# A nanobody against a Eubacteriales acyl carrier protein

The target is an acyl carrier protein from Eubacteriales, a member of the family that ferries growing acyl chains between enzymes. The nanobody's site spans helices and adjoining loops, mixing nonpolar side chains with polar and acidic ones.

Target sequence: MMKTLRERVLQILQEVRHDVDFEKETKLIDDGILDSFDIIAVVSELNENFEIEITADELEPENFNTLDAVVELVESLQ

Starting nanobody: QVQLQESGGGLVQPGGSLRLSCAASGTPLSPYGVGWYRQAPGKERELVASILVFEGTKYAESVEGRFTISRDNVKNTLYLQMNSLKPEDTAMYYCRDDFSGSWGQGTQVTVSS

Structure prediction before any mutation:
Amino acid sequence: MMKTLRERVLQILQEVRHDVDFEKETKLIDDGILDSFDIIAVVSELNENFEIEITADELEPENFNTLDAVVELVESLQ
Amino acid sequence: QVQLQESGGGLVQPGGSLRLSCAASGTPLSPYGVGWYRQAPGKERELVASILVFEGTKYAESVEGRFTISRDNVKNTLYLQMNSLKPEDTAMYYCRDDFSGSWGQGTQVTVSS
């Protein structure tokens, strides 16, 4: 069964932090739910899985605070 | 890959100051995390100070108020300003790029009268 982009991104986030409800959280960065090592892991997995390059220009809280923001970021770099 | 070279260590009297530099080459220093670590003889390597994405600067309790970490992205260099040095600050100091996992070779700091 083929997964949507959103489902694939969700799976990656859950593999990094299985204890976080990414569908409900809206302040992953602003509330410190993800730390800097989580972001390193997320970025590395996204870059590898989608063959994209997230650079320093994309490292802003609004790009990572929600699942949908991360999905939009990935889509914009494809 | 990033290559890291520390400098600025030396022998200094208690109460003195030193400024360590970590010159990076090959690639820019990571925007995710960079930091200084130290290892005294017979002890484990410990975090001294770091600059972390979204979290800002962090310091070990033992150095807070005395040490200041900073970076210059134009020079691709990480710094550690060490003031009010104490004998217990004696160690080999290493810089690290957290994204690549790279370490420098280290620079010795010795605080002794």
């Amino acid at each position: 069964m083929m997964k949507t982009l959103r489902e694939r991104v969700l799976q990656i986030l859950q593999e990094v932090r299985h204890d976080v409800d990414f569908e409900k959280e809206t302040k992953l960065i602003d509330d410190g739910i993800l730390d800097s090592f989580d972001i390193i892991a997320v970025v590395s997995e996204l870059n590898e899985n989608f063959e994209i390059e997230i650079t320093a220009d994309e490292l802003e809280p609004e790009n990572f605070n929600t699942l949908d923001a991360v999905v939009e970021l990935v889509e914009s770099l494809q | 890959q990033v290559q890291l070279q520390e400098s600025g260590g030396g022998l200094v009297q208690p109460g003195g100051s030193l400024r360590l530099s970590c010159a990076a080459s090959g690639t820019p220093l990571s925007p995710y995390g960079v930091g200084w670590y130290r290892q005294a003889p017979g002890k484990e390597r410990e975090l001294v100070a770091s600059i972390l994405v979204f979290e800002g600067t962090k310091y070990a309790e033992s150095v807070e108020g005395r040490f200041t970490i900073s970076r210059d992205n134009v020079k691709n260099t990480l710094y550690l300003q060490m003031n009010s040095l104490k004998p217990e600050d004696t160690a080999m100091y290493y810089c690290r790029d957290d994204f690549s996992g790279s370490w420098g070779q280290g620079t010795q700091v010795t605080v002794s009268s």

All structures and binding effects here are computed predictions rather than measurements. Each candidate is built from the baseline, the best design so far, and compared with it. Substitutions are always in the nanobody, and numbering is sequential along each chain rather than following an antibody scheme.

## CDR1 and the contacts around target S36 and F37

G33A adds a methyl group to a CDR1 glycine with no lasting target contact. The substitution seems to diminish predicted affinity, and no reliable pose emerges. The loop may need glycine's small size or backbone freedom.

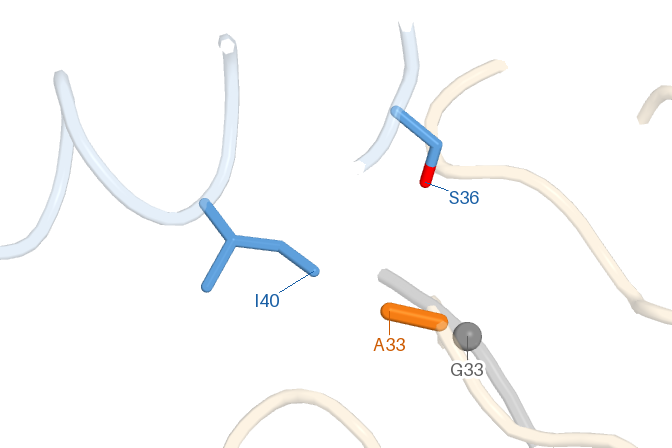
G33A near target S36 and I40, with the old side chain gray, the new one orange and target residues blue. In every panel, a dashed line is a polar contact in that particular model; the description keeps to bonds found in a majority of the models.

L52H+E55Y changes two CDR2 residues: L52 rests on target S36, while E55 hydrogen-bonds to that serine's backbone and lies against the like-charged target D35. With this pair, modelled binding weakens sharply. The binding mode is uncertain, though two new rings may crowd this corner.

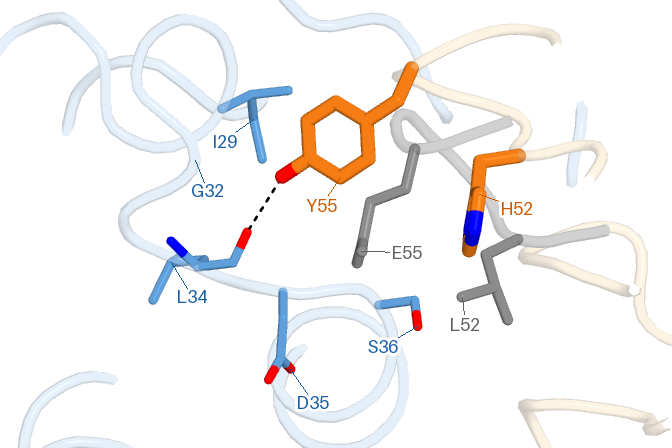
L52H+E55Y around target D35 and S36.

D98Q replaces a CDR3 aspartate touching target F37 with a longer, neutral amide. The variant shows essentially unchanged predicted binding and is not kept. Q98 has no steady partner, and nanobody Y32 leaves target I39. Gains elsewhere may compensate: Y32 hydrogen-bonds to the backbone of target I54, and nanobody E55 settles against target S36.

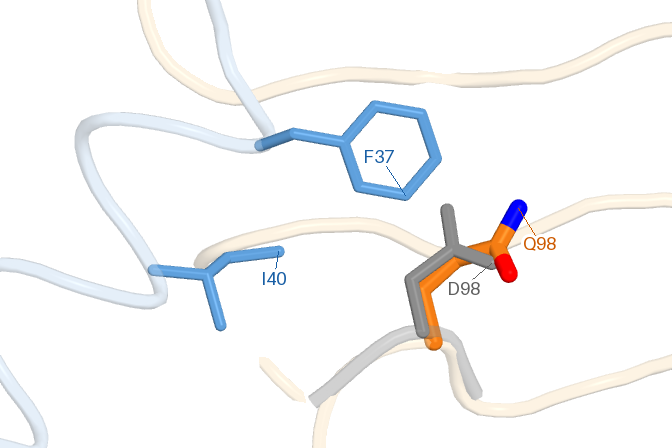
D98Q beside target F37 and I40.

Y32L exchanges a CDR1 tyrosine lying across target I39, I40, V43 and L59 for leucine. It seems to enhance predicted affinity greatly and becomes the baseline. L32 retains all those contacts but I39. Nanobody V53 gains a backbone hydrogen bond to target S36, nanobody F99 reaches target V43 and S44, and nanobody E55 is no longer close to the charge of target D35. Leucine probably fits this aliphatic patch in a way that lets neighboring loops seat better.

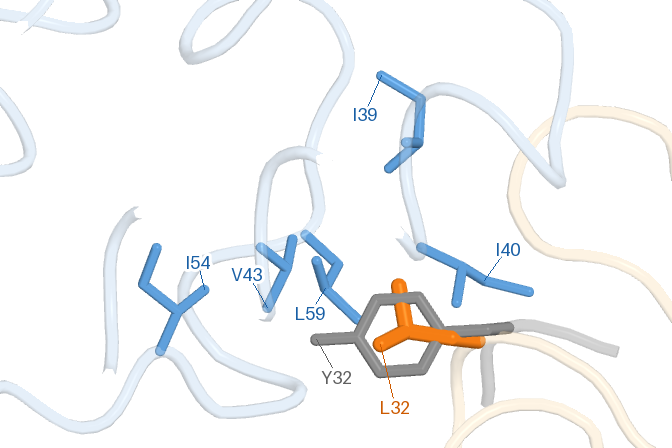
Y32L among target I39, I40, V43 and L59.

## The nonpolar face and its rim

F54G+F99H alters two nanobody phenylalanines: F54 in CDR2, surrounded by target I29, I39, L59, E60, P61 and F64, and F99 in CDR3, on target V43 and S44. With both replaced, computed binding weakens greatly and no dependable pose remains. Emptying the space F54 fills is a likely cause, though the two effects cannot be separated.

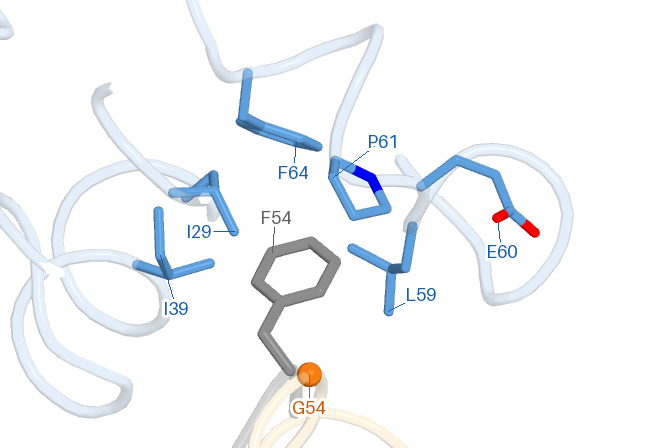
F54G, laid onto the earlier pose, among target I29, I39, L59, E60, P61 and F64.

L32V shortens the leucine that meets target I40, V43 and L59. The variant shows much reduced predicted binding and cannot be placed reliably. Valine is also nonpolar, but it branches closer to the backbone and may not reach the patch.

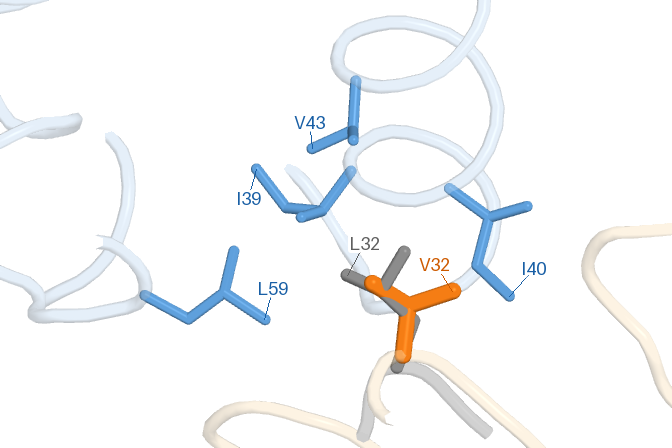
L32V facing target I39, I40, V43 and L59.

L52I+D98E shifts the branch of a leucine now touching target S36 and F37, and lengthens the aspartate on F37. The pair seems to diminish predicted affinity severely. No trustworthy pose is available to explain why such conservative changes cost so much.

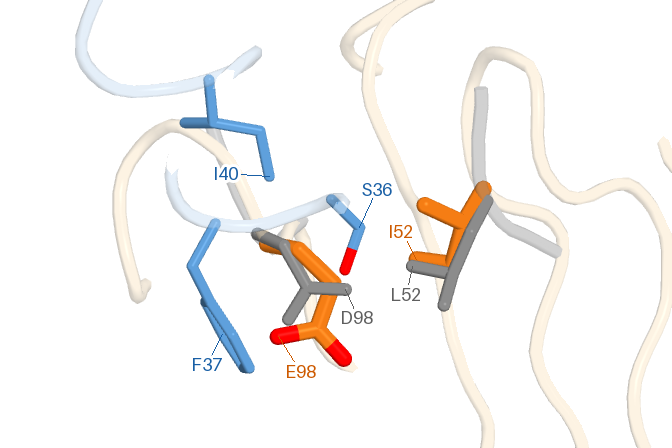
L52I+D98E near target S36, F37 and I40.

P31Q puts glutamine in place of a CDR1 proline resting on target A56 and L59. With P31Q, modelled binding weakens markedly. Q31 keeps only A56, and a flexible polar chain may suit this nonpolar spot less well than proline's ring.

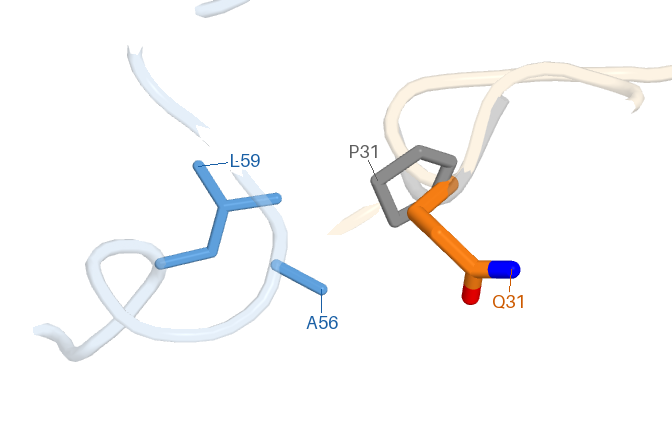
P31Q beside target A56 and L59.

P31F+D98E replaces that same proline with phenylalanine and extends the aspartate on target F37. The variant shows about the same predicted binding, so the baseline stays. F31 touches only target A56, while E98 keeps F37. Both glutamine and phenylalanine lose target L59, so phenylalanine's nonpolar ring may be better tolerated, or E98 may offset a cost.

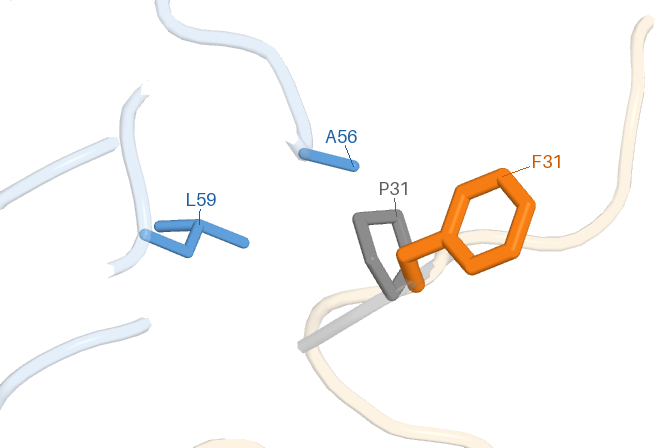
P31F beside target A56 and L59.

F54N puts a small amide where the CDR2 ring nestles between target I29, I39 and the stretch from L59 to F64. It seems to diminish predicted affinity drastically, leaving no credible pose. Asparagine probably neither fills this mostly nonpolar pocket nor finds good polar partners there.

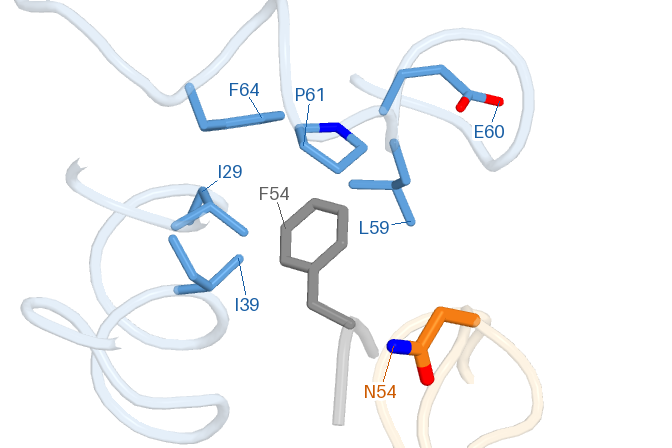
F54N, laid onto the earlier pose, among target I29, I39, L59, P61 and F64.

F54I offers the same pocket a branched aliphatic side chain. With F54I, computed binding weakens steeply. The isoleucine keeps target I29 and I39 but trades L59, E60, P61 and F64 for D35 and S36, with a backbone hydrogen bond to the serine. Nanobody P31 loses target L59, nanobody V53 loses target I39, and nanobody E55 again nears the acidic D35. Hydrophobicity alone apparently cannot replace the ring's reach and shape.

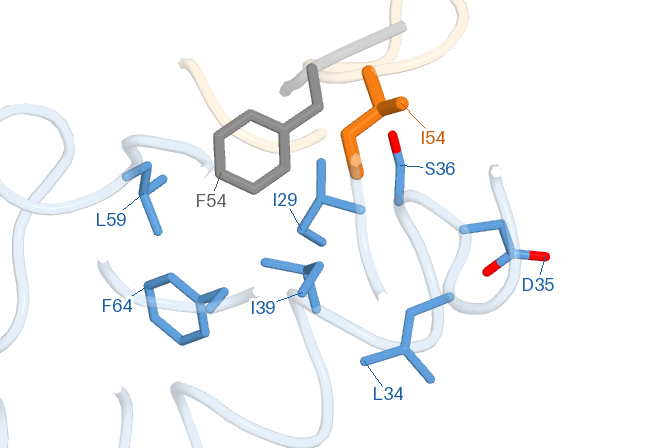
F54I with target I29, D35, S36, I39, L59 and F64.

## CDR3 and the neighboring loops along the target helix

T57A+D98E trims a CDR2 threonine with no stable target contact and lengthens the aspartate on target F37. The variant shows improved predicted binding, and both substitutions enter the baseline. A57 makes no steady contact either, and E98 still meets F37, so the contacts do not explain the gain or say which substitution supplies it.

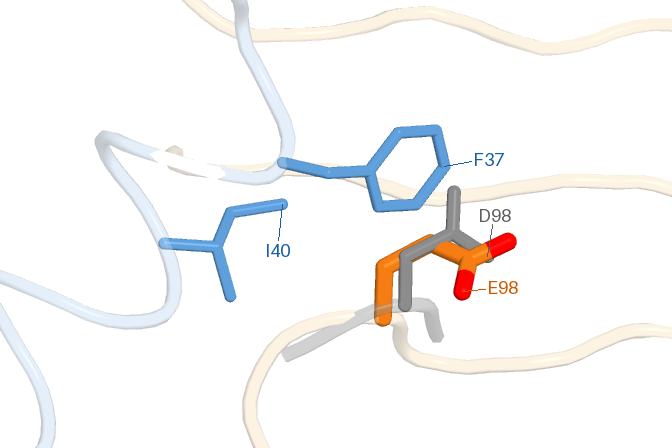
D98E beside target F37 and I40.

L52T+F99M replaces the leucine on target S36 and F37 and the phenylalanine on target V43 and S44. The combination seems to diminish predicted affinity greatly, and its pose is unresolved. A smaller polar residue and a flexible chain may each give up useful packing.

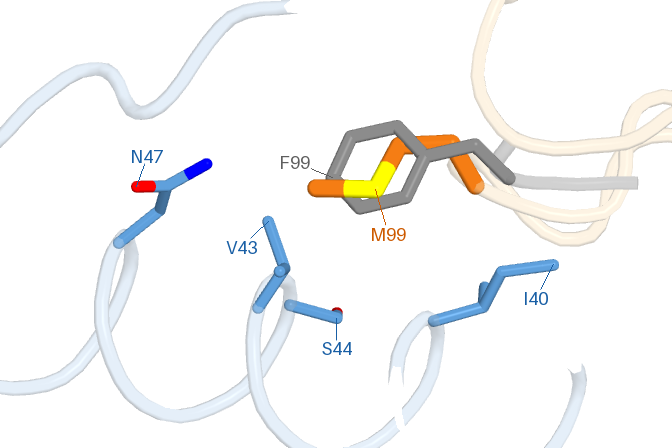
F99M near target I40, V43, S44 and N47.

L32Y+F99V restores tyrosine where leucine currently touches target V43 and L59, and shrinks the residue on target V43 and S44. With this pair, modelled binding weakens sharply. Y32 contacts target V43, I54, T55, L59 and F64 and hydrogen-bonds to the T55 backbone. V99 keeps its predecessor's partners and adds a backbone hydrogen bond to S44, while nanobody E98 moves from target F37 to I40. The added contacts may reflect a shifted, poorer fit.

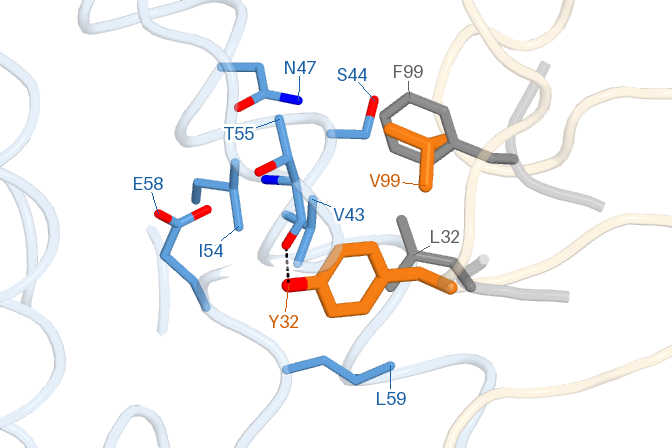
L32Y+F99V with target V43, S44, I54, T55 and L59.

F54L tries leucine in place of the ring enclosed by target I29, I39, L59, E60, P61 and F64. The variant shows greatly reduced predicted binding. L54 touches only target I29, D35 and S36, its backbone hydrogen-bonding to S36, and nanobody P31 and V53 again lose target L59 and I39, respectively. The resemblance to F54I suggests that the ring also positions its neighbors.

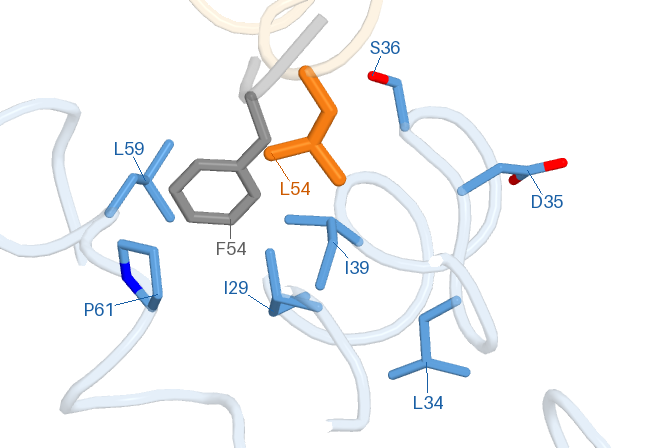
F54L with target I29, D35, S36, I39 and L59.

L32K brings a positive charge to the position resting on target V43 and L59. It seems to diminish predicted affinity severely. K32 merely grazes target I40, A56 and L59, nanobody P31 loses both its partners, and nanobody F54 loses target F64, although nanobody E98 and F99 pick up target I40. The cost of burying a charge probably pushes CDR1 away.

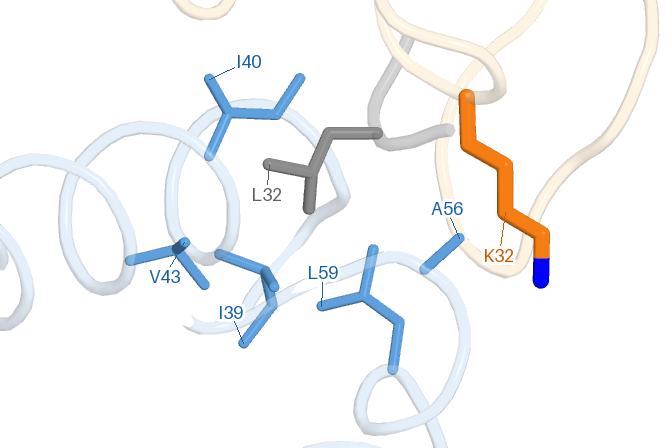
L32K facing target I40, V43, A56 and L59.

E98N swaps the glutamate on target F37 for a shorter, neutral amide. With E98N, computed binding weakens greatly. N98 only brushes target F37 and I40. Losing length and charge together may be the problem, since both the shorter aspartate and the neutral glutamine are tolerated in earlier designs.

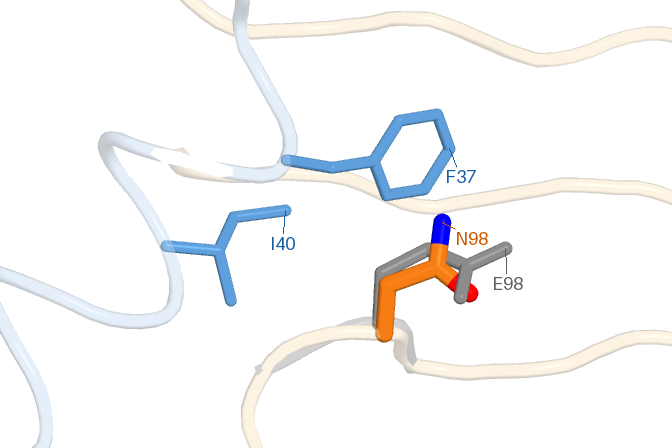
E98N beside target F37 and I40.

F99Y adds a hydroxyl to the ring lying on target V43 and S44. The variant shows improved predicted binding and becomes the baseline. Y99 preserves both contacts and hydrogen-bonds to target N47, which likely accounts for the gain.

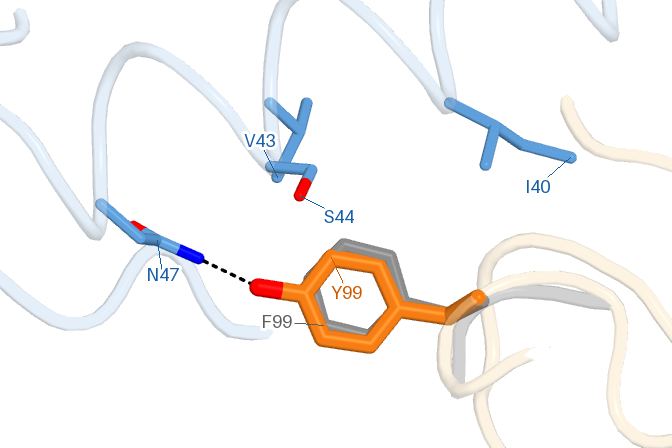
F99Y with target I40, V43, S44 and N47.

## The whole interface

The best design carries Y32L+T57A+D98E+F99Y. It is predicted to bind far better than the starting nanobody, and its interface is modelled with confidence.

Final nanobody: QVQLQESGGGLVQPGGSLRLSCAASGTPLSPLGVGWYRQAPGKERELVASILVFEGAKYAESVEGRFTISRDNVKNTLYLQMNSLKPEDTAMYYCRDEYSGSWGQGTQVTVSS

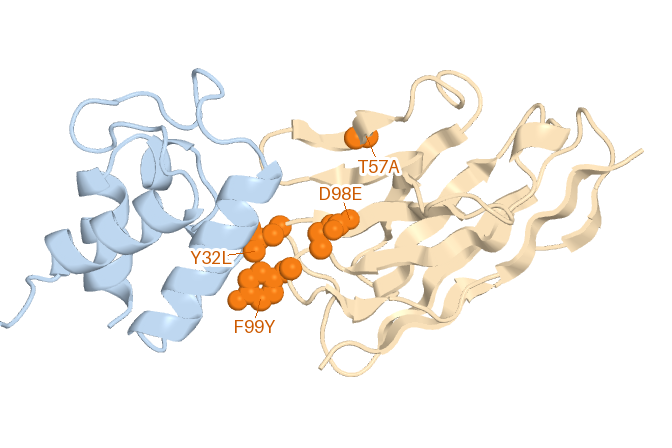
The final complex, with the target pale blue, the nanobody pale orange and side chains that differ from the start as orange spheres.

The predictions favor a closely fitted nonpolar core. Nanobody position 54 needs phenylalanine's ring in the pocket lined by target I29, I39, L59, P61 and F64. Position 32 does best with leucine on target I40, V43 and L59, flanked by nanobody P31 on target A56 and L59. Nanobody L52, V53 and E55 surround target S36, the last two supplying hydrogen bonds. In CDR3, the favored residues are a tyrosine at 99 that reaches target N47 and a glutamate at 98 on target F37, whose benefit appears only together with nanobody A57.

The predictions argue against smaller or aliphatic replacements at 54, valine, tyrosine or lysine at 32, glutamine at 31, alanine at 33 and asparagine at 98. Candidates that replace nanobody L52 or remove the six-membered ring at 99 also fare poorly, although those substitutions are seen only in pairs.